# Minibinder swaps against a bacterial glutaredoxin

A loop tryptophan, flanked by a lysine and a cysteine, marks one end of this site on a glutaredoxin from a Gammaproteobacteria bacterium. The rest is helical, with hydrophobic side chains bordered by charged ones.

Target sequence: MQTKFKVVVYGTKWCIYCIAARRLLKNKKIKYENIIVSNANKRKELELLSGGKTVPQIFINSKPIGGFDQLLSLEENGFLESMLEKS

Starting 72-residue binder: KKKRKAKIIIKILEYVAEDIKENPGETAAMFEALKKDIQKLGEETPDPEVKKAVTKVLKFLDKIAKQLFLLL

The predicted pose of the binder on its target:
Amino acid sequence: MQTKFKVVVYGTKWCIYCIAARRLLKNKKIKYENIIVSNANKRKELELLSGGKTVPQIFINSKPIGGFDQLLSLEENGFLESMLEKS
Amino acid sequence: KKKRKAKIIIKILEYVAEDIKENPGETAAMFEALKKDIQKLGEETPDPEVKKAVTKVLKFLDKIAKQLFLLL
């Protein structure tokens, strides 16, 4: 395990989808690591790890769950907190 | 599917507005870029509730930018 955080958000600072994802996590009082992908090499590494080409890419317990749409679905269905407890 | 996309966009706008309210100093330099992205969402989405939400957020951004300008 190379990360201390159960939730990791890769993205940019001013992407509105990234802002929304981070705000959702803050509202649920979930600690997360925010990683800015600032260059093409970092973007390519993220694509390989996540299987997706867009930002944000969100990882829970080192597993890629997708972007904001998928995070919102987890929260709406009540699965987000239980996934964090299974660590 | 089409209503789900509109719902997601409205949630994005709500979360973005909350984040800007709590962190206004961090967004001042990027207000124009944020406005452009939000305007684009309104133009690309025919849903009337999305258009209403876009209008509210843009007015909120203008208010925050004015307040930060007065502080600087």
């Amino acid at each position: 395990m190379q990360t201390k955080f159960k939730v990791v958000v890769y993205g940019t600072k001013w992407c509105i989808y990234c802002i929304a994802a981070r705000r959702l996590l803050k509202n649920k009082k979930i600690k997360y690591e925010n990683i800015i992908v600032s260059n093409a090499n970092k973007r390519k590494e993220l694509e390989l790890l996540s299987g997706g080409k867009t930002v944000p890419q969100i990882f829970i317990n080192s597993k890629p769950i997708g972007g904001f749409d998928q995070l919102l679905s987890l929260e709406e269905n009540g699965f987000l907190e239980s996934m964090l407890e299974k660590s | 599917k089409k209503k789900r996309k509109a719902k997601i966009i409205i949630k994005i706008l709500e979360y973005v507005a909350e984040d800007i309210k709590e962190n206004p100093g961090e967004t001042a330099a990027m207000f124009e870029a944020l406005k452009k992205d939000i305007q684009k969402l309104g133009e690309e989405t025919p849903d009337p509730e999305v258009k209403k939400a876009v209008t509210k957020v843009l007015k909120f951004l203008d208010k925050i930018a004015k307040q930060l300008f007065l502080l600087l």

The binder's first helix lies along the target's helices, while its second meets target W14 and I16. Each variant is built from, and compared with, the best design so far. All structures and effects on binding come from computer predictions, not from measurements.

## Y15H/D37S

This pair is predicted to be harmful. Binder Y15 rests against target A20, R23, L24 and F68, whereas histidine reaches only R23. On the second helix, S37 trades aspartate's packing against target I16 for a hydrogen bond to its backbone. Lost hydrophobic cover is a plausible cause, though the swaps are not separated.

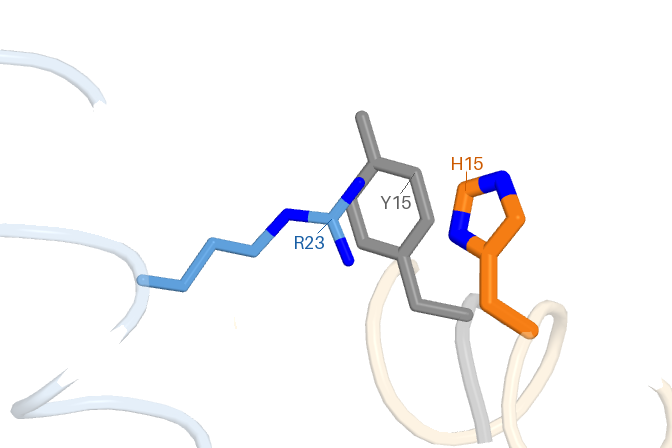
Y15H near target R23, with the old binder laid onto the new pose, the old side chain gray, the new one orange and target residues blue. Here and below, any dashes link polar atoms that lie close in one sampled model; the text goes by what most predictions agree on, which may be fewer bonds.

## L34E

Glutamate at binder position 34 is predicted to be harmful. It still meets target W14 and adds I16, but binder D37 and L41 lose touch with I16. A charge probably suits this greasy surface less well than leucine.

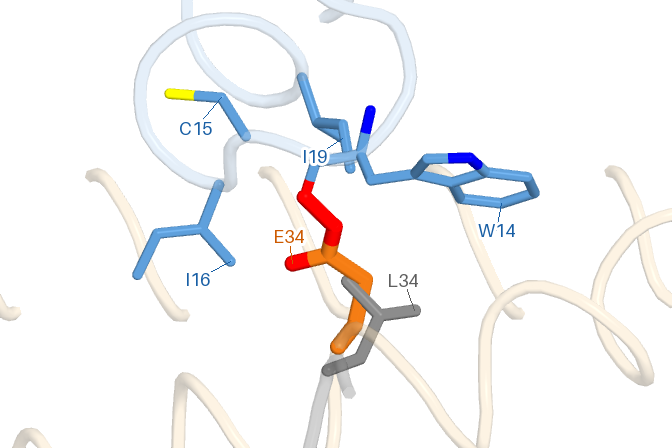
L34E with target W14, C15, I16 and I19.

## I12R

The prediction for I12R is harmful. Binder I12 nestles among target I16, Y17, A20 and F68. Arginine hydrogen-bonds to Y17 but gives up I16, suggesting that a long, charged side chain fits this hydrophobic patch poorly.

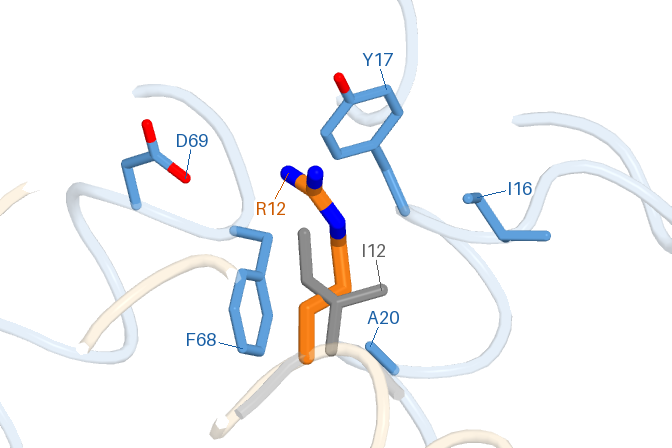
I12R among target I16, Y17, A20, F68 and D69.

## K11E/D37H

Together these swaps are predicted to be very harmful. Originally, binder K11 lies against target L72 and binder D37 against target I16. The variant has no reliable modelled placement, so contacts cannot explain the result.

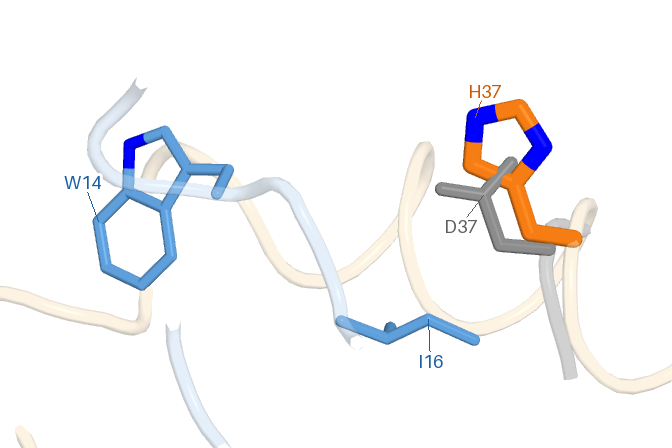
D37H near target W14 and I16, with the variant laid onto the earlier design's pose.

## Y15D/M30Y

This variant is predicted to be harmful. Binder D15 forms a salt bridge with target R23 in place of tyrosine's broad packing, while Y30 touches target W14 as methionine does. The binder shifts, finding new charge pairs but losing contacts with target L72 and E76. The missing ring at 15 may be responsible.

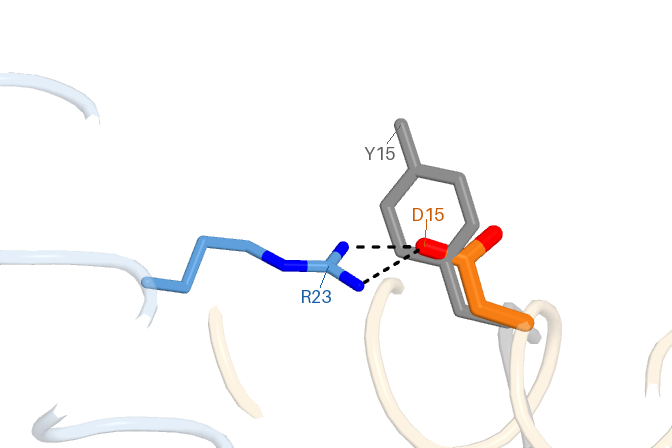
Y15D beside target R23, with the old binder laid onto the new pose.

## E18Y/T27I

A harmful effect is predicted for E18Y/T27I. Tyrosine keeps binder E18's packing against target R23 but not its hydrogen bond to target N27, and nearby salt bridges to target R23 and K26 disappear. Binder position 27 makes no lasting contact either way, so the weakened polar network is the likelier cause.

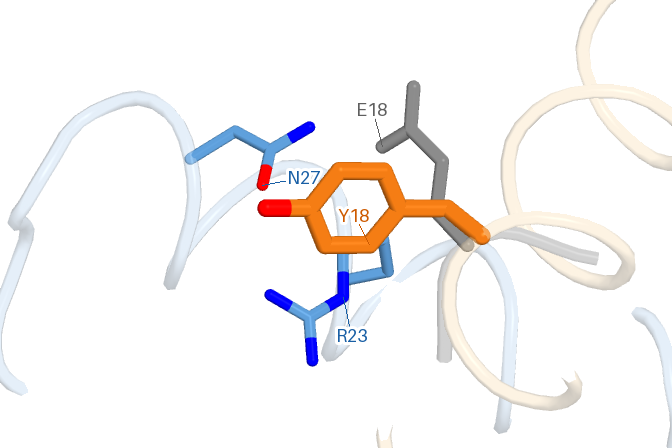
E18Y with target R23 and N27.

## D19E/E22D

Exchanging these acids is predicted to be harmless, with no clear gain, and is not kept. Binder position 19 still pairs with target R23 and K26, and position 22 with R23. These flexible partners apparently accommodate either length.

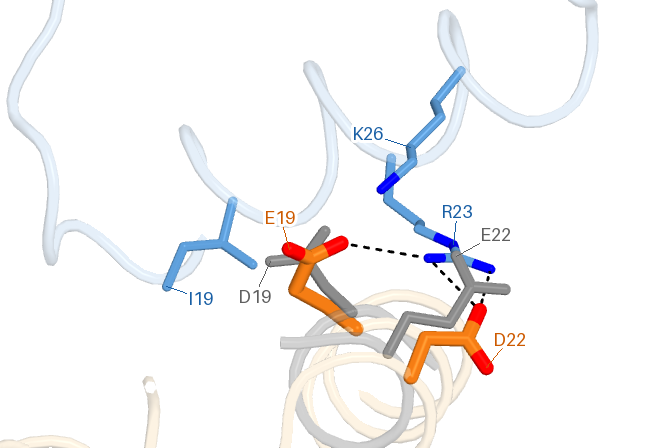
D19E/E22D facing target I19, R23 and K26.

## E26Q

E26Q is predicted to be harmless but is not carried forward. Binder E26 only grazes target K13 and W14, and glutamine makes no persistent contact, so little seems to be at stake.

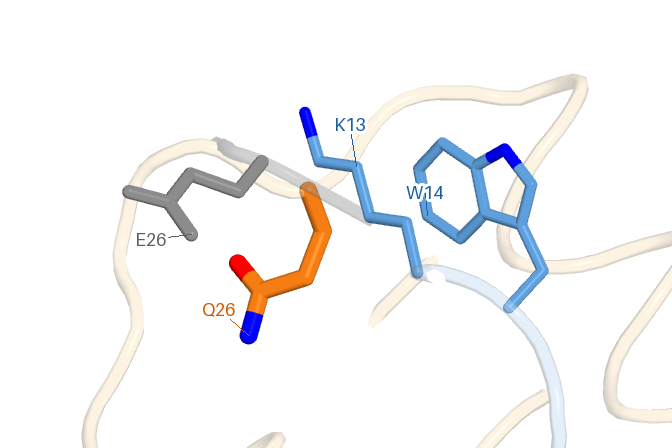
E26Q near target K13 and W14.

## M30N/D37Q

This pair is predicted to be helpful and becomes the best design so far. Binder N30 preserves methionine's contact with target W14. Q37 stays against target I16 and adds hydrogen bonds to the backbone of W14 and I16. Glutamine is longer than aspartate and can donate hydrogen bonds, which may explain the gain, although neither swap is tested alone.

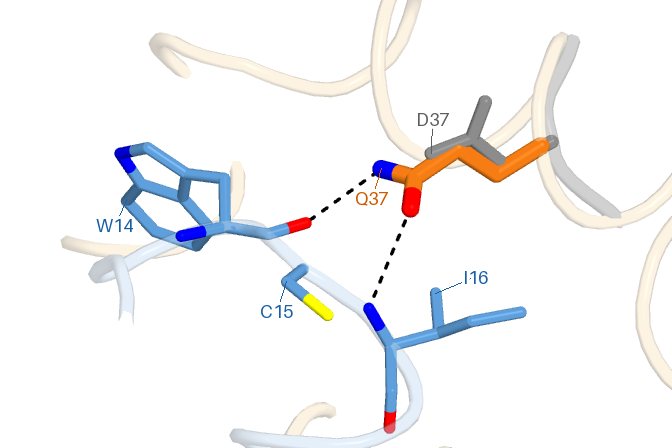
D37Q with target W14, C15 and I16.

## R4N/D19E

These swaps are predicted to be harmless and are not adopted. Binder N4 drops arginine's salt bridge to target E76, while E19 reproduces aspartate's contacts with target I19, R23 and K26. The bridge at the helix's start appears dispensable.

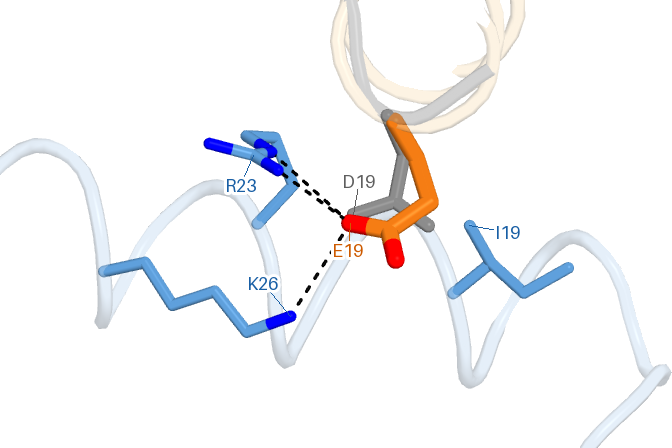
D19E beside target I19, R23 and K26.

## N30W/Q37V

The combination is predicted to be harmful. Binder W30 meets target W14, as asparagine does. V37 still touches target I16, but its side chain cannot hydrogen-bond to the backbone, and binder L41 loses I16 too. The missing hydrogen bonds are a likely contributor.

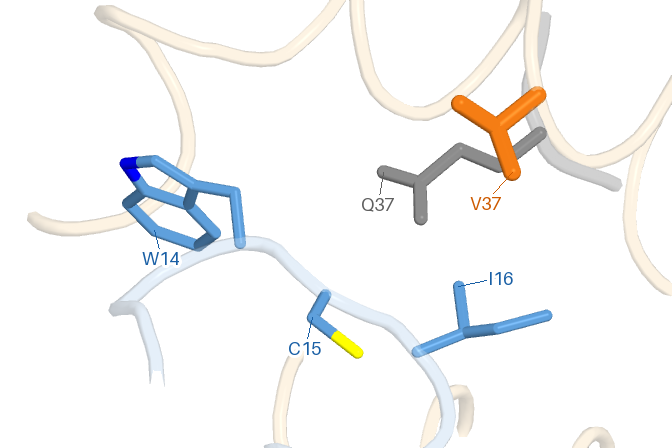
Q37V with target W14, C15 and I16.

## D19V

Valine at binder position 19 is predicted to be helpful, and this variant takes over as the best design so far. Aspartate's salt bridges to target R23 and K26 give way to packing against R23, and contact with target I19 remains. Binder E18 now pairs with R23 and E22 with K26, while L41 reaches target Y17. Valine probably suits the nonpolar surface of I19 and the arginine's stem, leaving the charges to its neighbours.

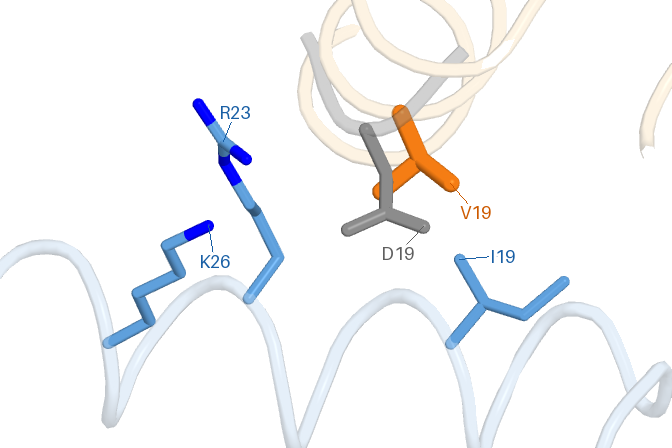
D19V against target I19, R23 and K26.

## E18T/Q37V

This variant is predicted to be very harmful. Binder T18 touches target R23 but loses glutamate's salt bridge to it and the hydrogen bond to target N27. V37 gives up the backbone hydrogen bonds and contact with target C15. Polar anchors vanish from both helices, and either loss could matter.

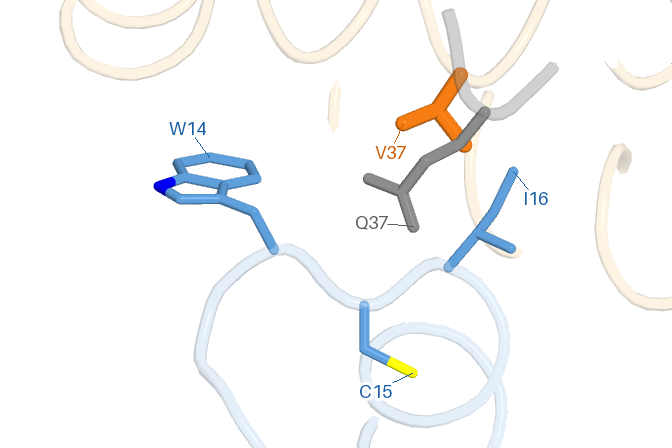
Q37V near target W14, C15 and I16.

## K11R

K11R is predicted to be harmless and is not retained. Arginine lies against target L72 as lysine does and adds a salt bridge to target E76. Such a pairing at the interface's edge may be worth little in competition with water.

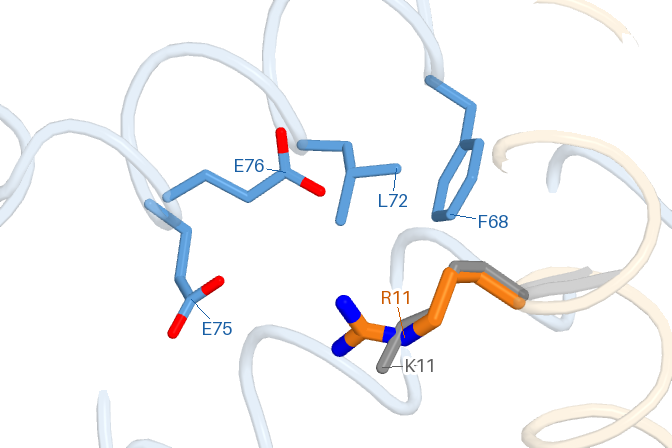
K11R with target F68, L72, E75 and E76.

## I12Y

For I12Y, the predicted effect is very harmful. Tyrosine touches the same target residues as isoleucine and adds a hydrogen bond to Y17. However, binder L41 loses target I16 and Y17, and binder K7 loses its bridge to target E76. The ring may be too bulky to let both helices settle.

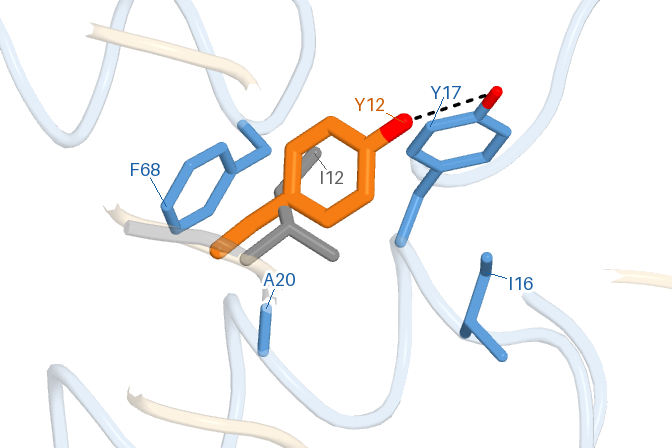
I12Y among target I16, Y17, A20 and F68.

## R4K/K7N

Changing both residues is predicted to be harmless, and the best design so far stays as it is. The binder loses its salt bridges to target E76 and R4's hydrogen bond to target S73, again suggesting that this edge contributes little.

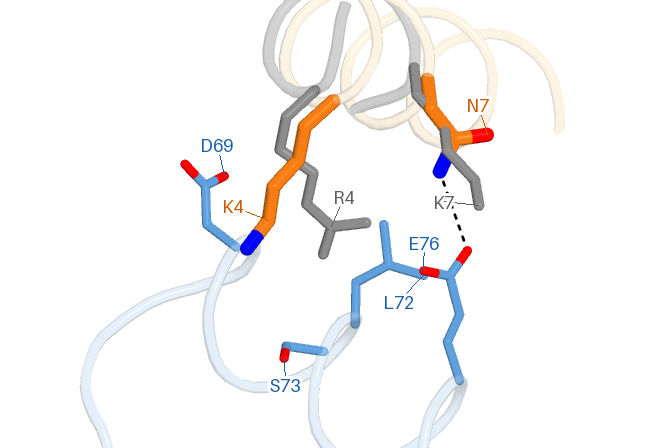
R4K/K7N near target D69, L72, S73 and E76.

## V16A

Trimming binder V16 to alanine is predicted to be harmless, though it is not kept. Alanine still touches target I16 but no longer I19. Binder I38 gains contact with target I16, perhaps compensating.

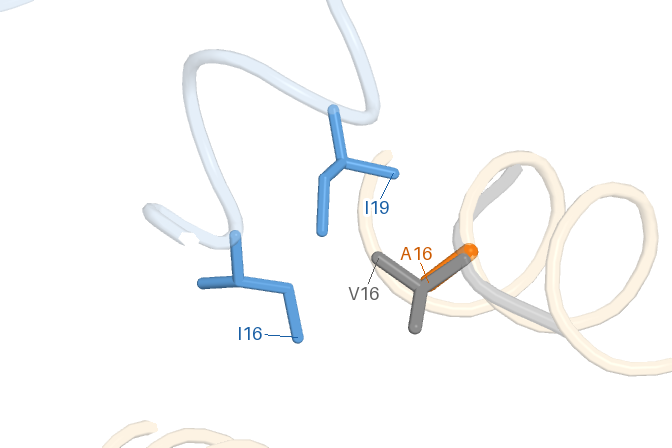
V16A beside target I16 and I19.

## I12L/Y15D

This pair is predicted to be harmful. Binder L12 retains isoleucine's partners, but D15 reaches only target A20 and R23, abandoning L24 and F68. Binder L41 also loses target Y17. Removing the tyrosine is the likelier cause, though a cost from leucine cannot be excluded.

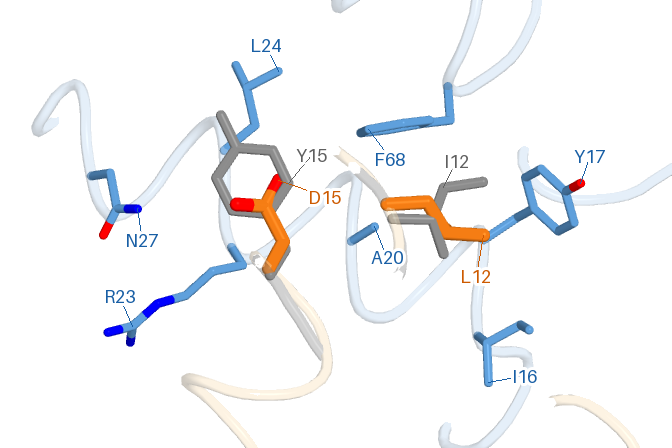
I12L/Y15D with target I16, Y17, A20, R23, L24 and F68.

## The resulting design

The best design overall carries D19V/M30N/D37Q. Its modelled interface is confident, and it is predicted to be a large improvement on the start.

Final sequence: KKKRKAKIIIKILEYVAEVIKENPGETAANFEALKKQIQKLGEETPDPEVKKAVTKVLKFLDKIAKQLFLLL

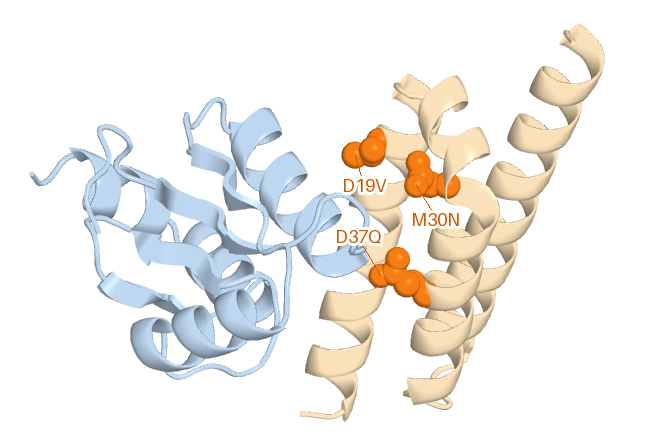
The final complex, with the target pale blue, the binder pale orange and side chains that differ from the start as orange spheres.

## What this target wants

The predictions favor a hydrophobic centre. Binder I12 supplies a compact aliphatic side chain to target I16, Y17, A20 and F68, and Y15 spreads its ring across A20, R23, L24 and F68. Valine is preferred to aspartate at binder position 19, with acids at 18 and 22 serving target R23 and K26.

On the binder's second helix, they favor leucine at 34 against target W14 and glutamine at 37, which combines packing with hydrogen bonds to the target's backbone. The evidence for positions 15, 18 and 37 comes only from paired swaps.

The predictions argue against arginine or tyrosine at binder position 12, histidine or aspartate at 15, glutamate at 34, and giving up the polar contacts of E18 or Q37. Binder positions 4, 7, 16 and 26 tolerate the swaps tried, and adding or removing salt bridges to target E76 makes little predicted difference by itself.